User: The target is gas vesicle protein K from unclassified Candidatus Rokubacteria, possibly just one domain of it.

Target sequence: MEALREELERRVDGVTSRWNANPEDVQRSVAKLVLTLVEFLRKLFERQALRRMEAKTLTPDQTEAIGLALMRLEETIQDMAKRFDLAPEDLNLDLGPLGRLT

Starting antibody Fv: VH: EVQLVQSGAEVKKPGSSVKVSCKASGYSFKYYAISWVRQAPGQGLEWMGVILPGGGRTNYAQKFQGRVTITADESTSTAYMELSSLRSEDTAVYYCARHALPFSTLLDYWGQGTLVTVSS VL: NFMLTQPHSVSESPGKTVTISCTRSSGNIGSNDVQWYQQRPGSAPTTVIYEDDERPSGVPDRFSGSIDSSSNSASLTISGLKTEDEADYYCQSYDSSLHELVFGGGTKLTVL

Predicted starting complex, target first:
């Protein structure tokens, strides 16, 4: 009984120690979660913008500003993913037909 | 008013190349992707590839990889599609079409089409 | 990758309702947006439905779109058919594995 408990505690400490010894792995996991949420919000914003455009409730200047904002947001997401060694697939980052990266 | 105006019809021999132009107006050319879609006589629509003019990012349908090149010139707001090694089955109307937003899969404005005839 | 299959032709009388199917061969039809385009003879396609069931400004509300997960298909429904609705209709989706747009084979609608 005592030996089994000690073995289980040793295994838990080993896992926790790997997380403590590798703070970049923890940062990468948190970054992946945050960037995945940001990408999801970008997609929601894009869908709302599309509905406004197709309903013709946007001016030409508003349409241009939205297109630029979406491009810059996507570029920022990709730059941040690179900084944390994340592939586009890790984030469910799908840019439609433009999403093929070399 | 968004407009896409394409170059005129072309007649080509097998083995040659064709380059079709698509001049955009009424919006900021560099922020909206342009796809090329073809339609053989009496047949359906077939997607060929896409370019984002800002930065020149492209992607080509697997079927056309190696034969199609899509380019854009921001200074003239014109996209181009070049198809090489032409065969008779490449006879089709070639359309350019604008994506509604940079990463949307909706093609909301289309050019008038360009007939390319490949015959010996 | 997947294909979108449409009936080659459909016909119906003015004032009636027609439904055009678009069946996805693999994966889920609901995974990617479905667009519907109308193409009249000699003209470029125009959008009648986007994002499965949304209508652009200027498209009559007698045009509607739907998704059926059980048959893995999308449908375009045109009620109150008019002779001006006689055209070719294409569904379109996106293949996320290839990063390609995919069109259905097209359906010729005849209004008799």

Where is the binding site?

Expert: It covers a helical stretch from about Arg42 to Gln78 and a loop from Leu95 to Leu101. Antibody residues carry H: or L: for the heavy or light chain, numbered sequentially along each; target residues have no prefix. Every structure, gain, loss and tie here is a computational estimate rather than a measurement. Each candidate is built on and compared with the template, the best design so far.

User: Does H:Tyr32 to Gln make the antibody bind better?

Expert: Yes, predicted binding goes up. In CDR-H1, the tyrosine hydrogen-bonds to the Thr63 backbone, whereas glutamine only grazes Met53 and Thr63. Hydrogen bonds to Glu46 and Lys56 also disappear elsewhere, so the contacts don't explain the gain. H:Gln32 enters the template.

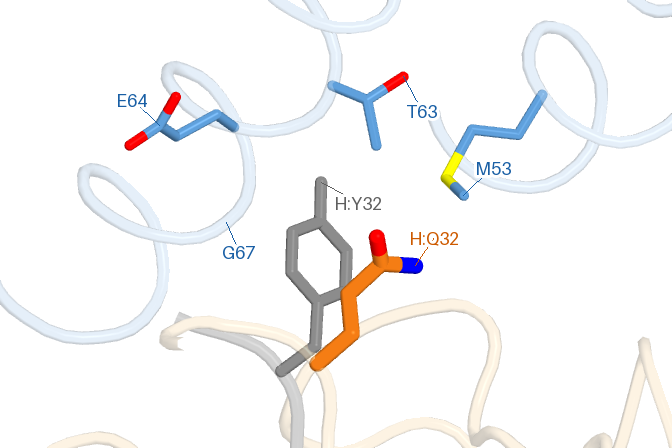
H:Tyr32 to Gln, with the old side chain gray, the new one orange, and target residues including Met53 and Thr63 blue. These views use one predicted model apiece and draw its polar contacts as dashes; the description keeps to bonds found in a majority of the models.

User: With L:Gly30 to Thr, L:Tyr50 to Trp and L:Ser57 to Gly, is binding tighter or looser?

Expert: Looser, by prediction, so the template stands. Tryptophan keeps the tyrosine's packing against Leu50, Arg51 and Glu54. Glycine retains the serine's backbone hydrogen bond to Glu54 but loses Ala55 and Lys56, and threonine gives up a faint touch on Ala3. The L:Asp33 salt bridge to Arg47 also goes. No single substitution can be blamed.

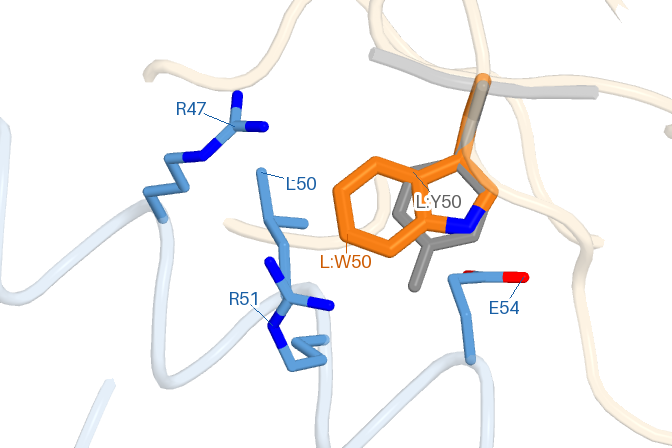
L:Tyr50 to Trp beside Arg47, Leu50, Arg51 and Glu54.

User: Give me a call on H:Arg57 to Tyr, L:Glu51 to Tyr and L:Tyr94 to His: keep, cut or indifferent?

Expert: Cut; modelled binding worsens greatly. In the template, H:Arg57 rests against Leu101, L:Glu51 pairs with Arg51, and L:Tyr94 holds Gly96 and Pro97. Removing an acid from a basic patch may hurt, but this candidate cannot be placed reliably, so its contacts are unknown.

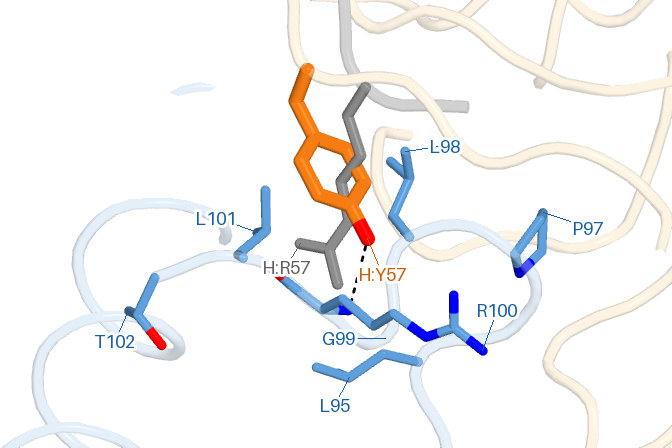
H:Arg57 to Tyr with the target loop around Leu98 and Leu101.

User: Could H:Val50 to Asp with L:Glu54 to Tyr weaken the interaction?

Expert: Yes, it is predicted to weaken sharply, and both are dropped. Valine sits against Pro97 and Leu98; aspartate holds neither, and its neighbours lose contacts there as the antibody shifts. A charge probably suits this nonpolar patch poorly. However, the tyrosine also replaces a salt bridge to Arg51 with a hydrogen bond, so the cost may be shared.

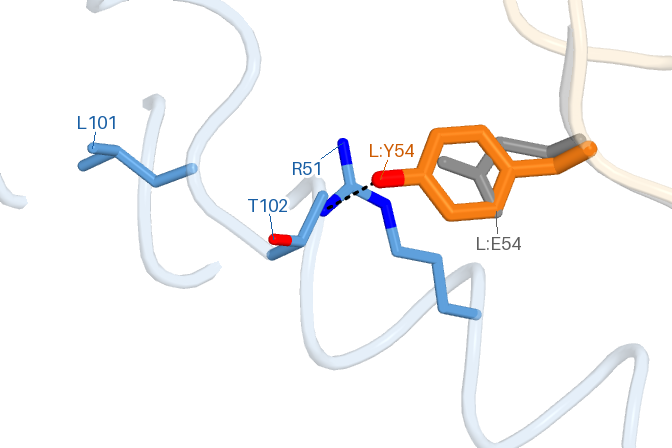
L:Glu54 to Tyr with Arg51, Leu101 and Thr102, the old binder overlaid on the new pose.

User: Is the candidate with H:Ile51 to Leu, H:Arg57 to Ile and L:Ser57 to Arg an improvement?

Expert: No, it's a predicted step backward. H:Leu51 loses a marginal contact with Leu98, H:Ile57 still meets Leu101, and L:Arg57 reproduces the serine's contacts with Glu54, Ala55 and Lys56. Such small differences leave the decline unexplained.

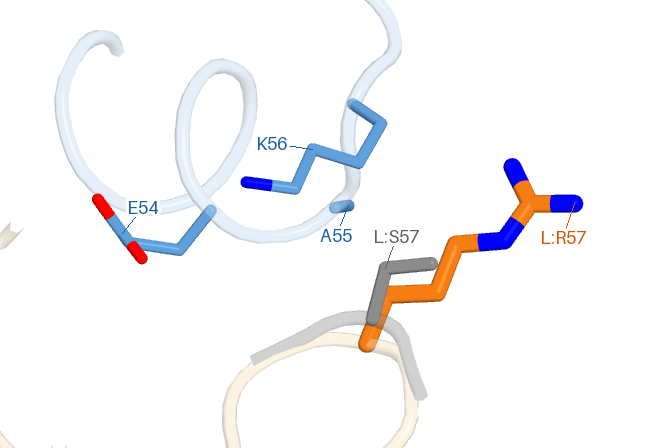
L:Ser57 to Arg beside Glu54, Ala55 and Lys56.

User: What do H:Gly55 to Arg and H:Asp108 to Asn do to affinity?

Expert: They raise computed affinity, and both join the template. Where glycine makes no lasting contact, arginine reaches from CDR-H2 to lie against Met71 and form a salt bridge with Glu75. In CDR-H3, asparagine replaces a negative charge near Glu54 with a hydrogen bond to it. Both plausibly suit these acidic spots, though their shares aren't separated here.

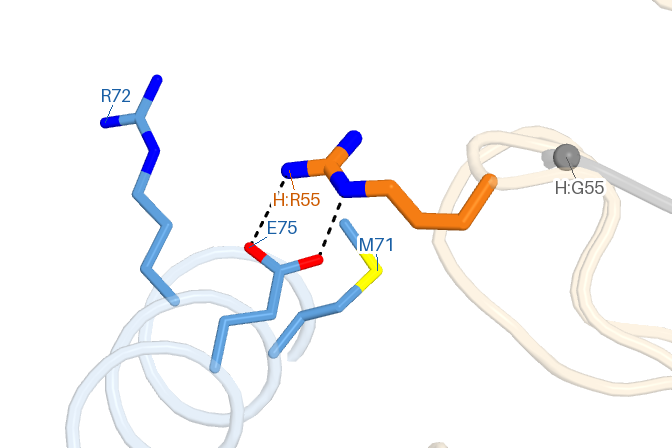
H:Gly55 to Arg near Met71, Arg72 and Glu75.

User: Does H:Asn108 to Gly make it bind better?

Expert: No, it is predicted to bind worse, so asparagine stays. Glycine has no side chain to hydrogen-bond with Glu54. That is a likely cause, although contacts also rearrange elsewhere.

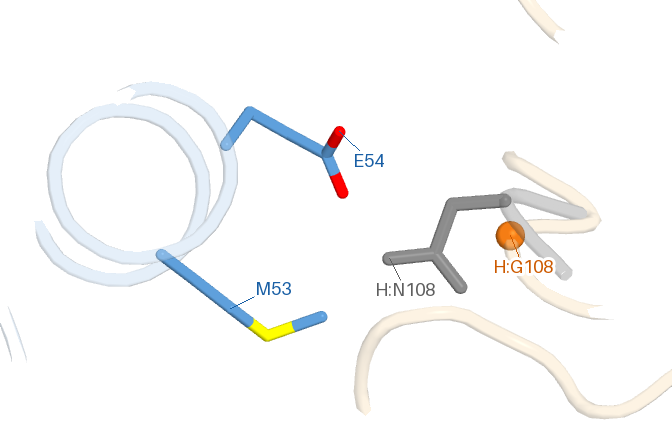
H:Asn108 to Gly beside Met53 and Glu54.

User: Tighter or looser with H:Val50 to Leu, H:Pro102 to Trp and L:Glu54 to Asp?

Expert: Much looser, as modelled. Leucine keeps Pro97 and Leu98, and aspartate keeps the Arg51 salt bridge. In CDR-H3, proline's contact with Gly67 gives way to tryptophan's with Leu70, Met71, Glu74 and Leu98, while H:Phe103 loses Met71 and meets Arg42 and Glu46. The large ring may displace its neighbour, but its effect isn't isolated.

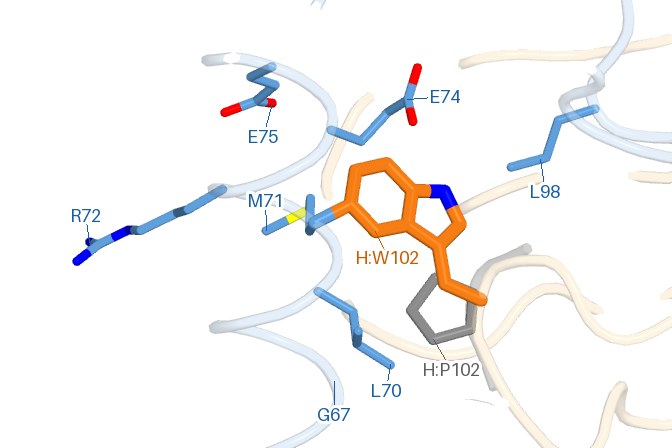
H:Pro102 to Trp among Gly67, Leu70, Met71, Glu74 and Leu98.

User: Does H:Ala100 to Leu with L:Tyr94 to Leu improve on the template?

Expert: No, the prediction is a large step backward. H:Leu100 presses against Leu50, Met53 and Glu54, which alanine only skims. L:Leu94 stays against Gly96 and Pro97 but lacks tyrosine's hydrogen bond to the Gly96 backbone. Crowding or the missing bond could be responsible; this pair alone cannot say.

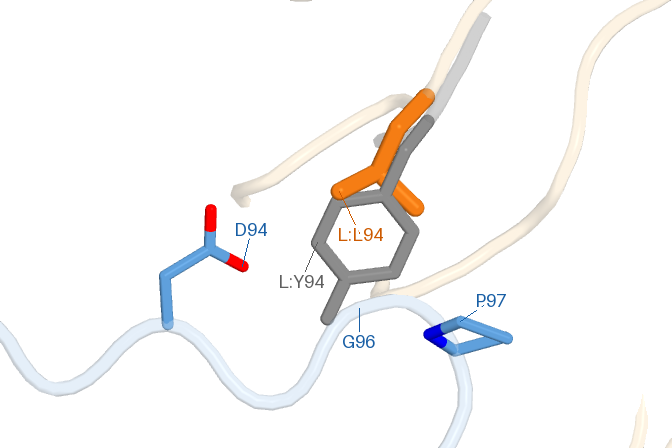
L:Tyr94 to Leu beside Asp94, Gly96 and Pro97.

User: What happens to affinity with H:His99 to Asn, L:Glu54 to Arg and L:Tyr94 to Leu?

Expert: Predicted affinity rises, and all three enter the template. Asparagine touches Pro97 less than histidine does, arginine puts a like charge where glutamate pairs with Arg51, and leucine again keeps its packing without the Gly96 bond. These changes don't explain a gain, though new hydrogen bonds elsewhere may help: H:Arg55 to the Met71 backbone, and the L:Leu98 backbone to Arg100.

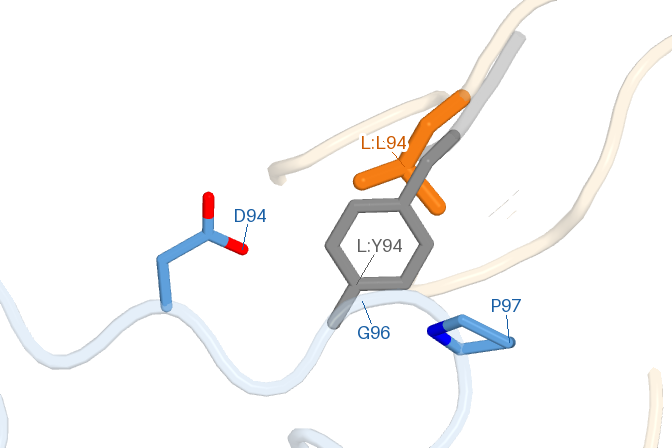
L:Tyr94 to Leu with target residues Asp94, Gly96 and Pro97.

User: Does L:Tyr50 to Val improve binding?

Expert: No, computed binding is far worse. This framework tyrosine lies across Leu50, Arg51 and Glu54, while valine scarcely reaches Glu54. The short, branched side chain probably cannot cover that helical surface as a ring does.

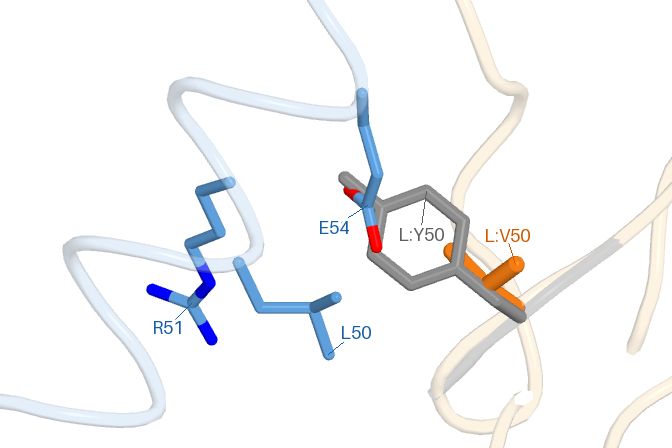
L:Tyr50 to Val beside Leu50, Arg51 and Glu54.

User: Relative to the template, is H:Asn108 to Asp tighter or looser?

Expert: Looser, in the prediction. Restoring aspartate trades the hydrogen bond to Glu54 for a nearby like charge. As the only substitution, it shows that asparagine is favored in its own right, probably through both bonding and avoiding repulsion.

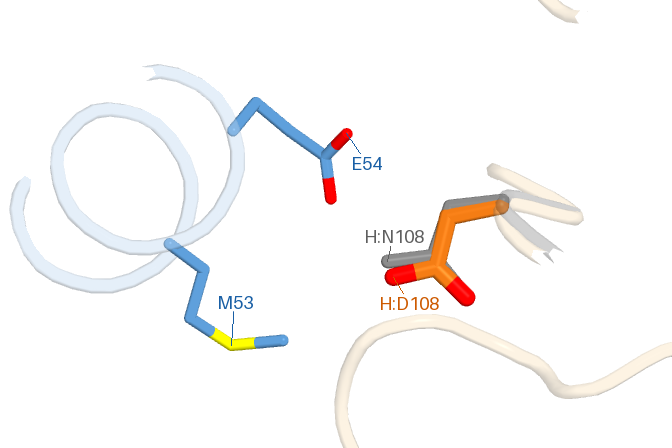
H:Asn108 to Asp beside Met53 and Glu54.

User: Your call on H:Ala100 to Leu alone: keep, cut or indifferent?

Expert: Cut; predicted binding falls steeply. Alanine lightly touches Leu50, Met53 and Glu54, whereas leucine settles on Met53. Meanwhile H:Arg55 loses its bonds to Met71 and Glu74, and H:Arg57 its packing against Leu98. The extra bulk seems to disturb the wider fit.

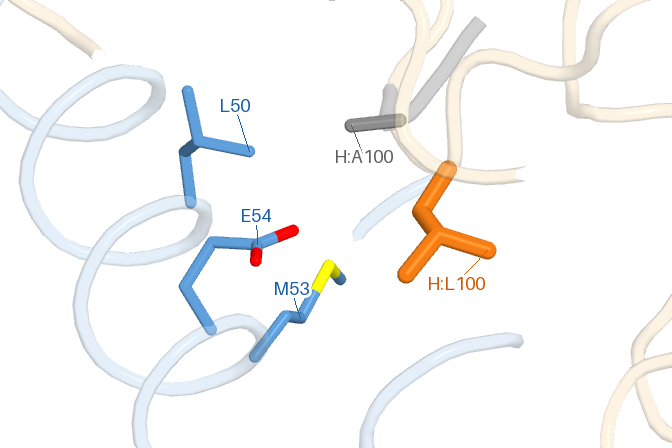
H:Ala100 to Leu facing Leu50, Met53 and Glu54.

User: Could H:Ala100 to Leu together with H:Ser104 to Met weaken the interaction?

Expert: Yes, it is expected to weaken greatly. Both replace glancing contacts with fuller ones: leucine with Leu50, Met53 and Glu54, methionine with Glu46 and Leu50. Yet H:Pro102 comes off Gly67 and L:Tyr50 off Arg51. Methionine doesn't rescue the leucine, and the new packing appears to come at the expense of existing contacts.

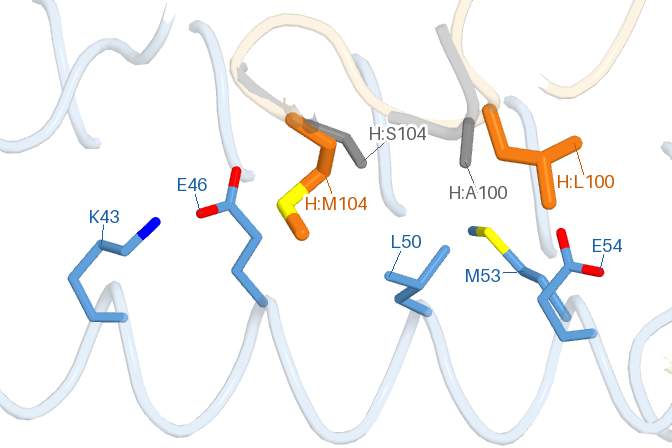
H:Ala100 to Leu and H:Ser104 to Met near Glu46, Leu50, Met53 and Glu54.

User: Is L:Arg54 to Glu an improvement?

Expert: No, predicted binding is on par, and the template keeps arginine. Glutamate turns a like-charge pairing with Arg51 back into a salt bridge, while L:Leu98 loses its bond to Arg100. Charge here seems to matter little, suggesting that the earlier gain comes from H:Asn99, L:Leu94 or both.

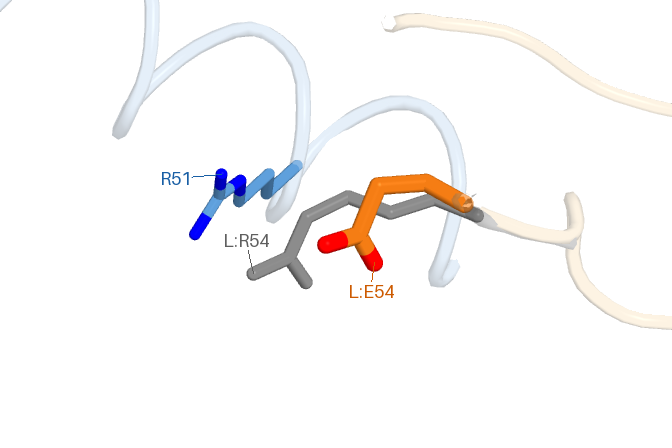
L:Arg54 to Glu beside Arg51.

User: What do H:Tyr31 to His and H:Val50 to Tyr do to affinity?

Expert: They lower modelled affinity sharply. Histidine keeps Glu64, Leu68 and Met71 but loses Gly67. H:Tyr50 loses valine's hold on Pro97 and Leu98, and H:Trp47 and H:Leu52 also let go of that loop. The ring may be too large there, though histidine could contribute too.

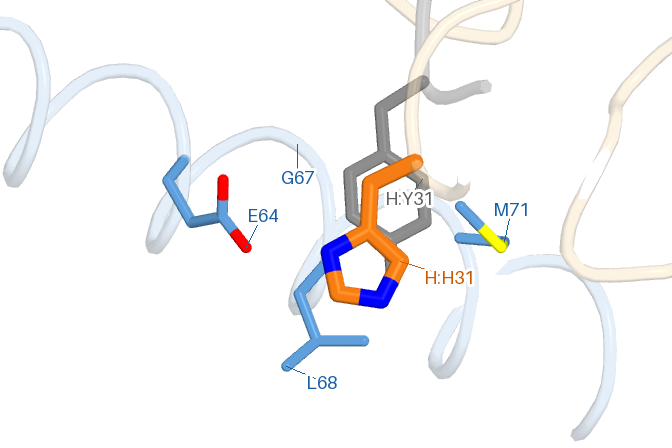
H:Tyr31 to His beside Glu64, Gly67, Leu68 and Met71.

User: Do H:Arg57 to Lys and L:His99 to Arg make it bind better?

Expert: No, predicted binding stays about the same, and neither is adopted. Lysine lacks arginine's Glu74 salt bridge but stays against Leu98, adds Leu101, and bonds to the backbone of Arg100 instead of Leu98. L:Arg99 keeps Gly99 and exchanges Arg100 for Pro97. These trades may roughly cancel.

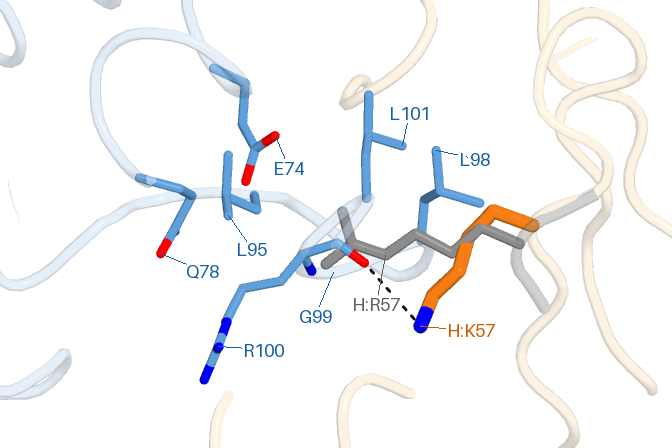
H:Arg57 to Lys near Glu74, Leu98, Arg100 and Leu101.

User: Tighter or looser with H:Asn108 to Ser, L:Asp52 to Asn and L:Leu101 to Met?

Expert: Far looser, by prediction. Serine still hydrogen-bonds to Glu54, methionine still meets Pro97, and neither L:Asp52 nor its replacement engages the target consistently. Elsewhere, H:Tyr31 loses Glu64 and Gly67, but the local contacts don't account for so large a drop.

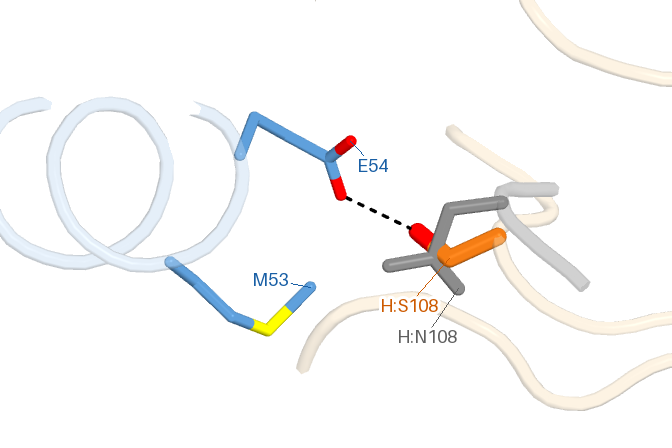
H:Asn108 to Ser beside Met53 and Glu54.

User: Which design comes out best overall?

Expert: The one carrying H:Tyr32 to Gln, H:Gly55 to Arg, H:His99 to Asn, H:Asp108 to Asn, L:Glu54 to Arg and L:Tyr94 to Leu. It is predicted to bind far better than the starting antibody, with a confidently modelled interface.

Final sequence: VH: EVQLVQSGAEVKKPGSSVKVSCKASGYSFKYQAISWVRQAPGQGLEWMGVILPGRGRTNYAQKFQGRVTITADESTSTAYMELSSLRSEDTAVYYCARNALPFSTLLNYWGQGTLVTVSS VL: NFMLTQPHSVSESPGKTVTISCTRSSGNIGSNDVQWYQQRPGSAPTTVIYEDDRRPSGVPDRFSGSIDSSSNSASLTISGLKTEDEADYYCQSLDSSLHELVFGGGTKLTVL

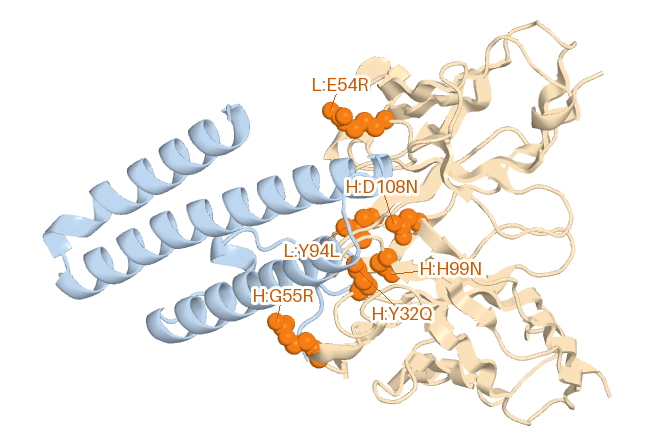
The whole final complex, with the target pale blue, the binder pale orange and side chains that differ from the start as orange spheres.

User: What does this target want from a binder?

Expert: The predictions favor nonpolar contacts surrounded by suitable polar partners. On the helices, H:Tyr31, H:Leu101, H:Pro102 and H:Phe103 cover the surface around Leu50, Gly67 and Met71, and L:Tyr50 supplies a ring that valine cannot replace. On the loop, H:Trp47, H:Val50, H:Leu52, L:Leu94 and L:Leu101 gather around Pro97 and Leu98.

Around these, H:Arg55 and H:Arg57 meet the acidic patch of Glu74 and Glu75, while L:Asp33 and L:Glu51 meet the basic patch of Arg47 and Arg51. Facing Glu54, the neutral hydrogen-bonding H:Asn108 is favored over aspartate or glycine. H:Gln32 is preferred to tyrosine for unclear reasons, and L:Arg54 can carry either charge.

The predictions argue for keeping H:Ala100 small and, less firmly, for leaving H:Val50 and H:Pro102 alone, since their replacements fare badly but appear only alongside other substitutions. Above all, they discourage adding bulk that gains local contacts while disturbing the fit across the helices and loop.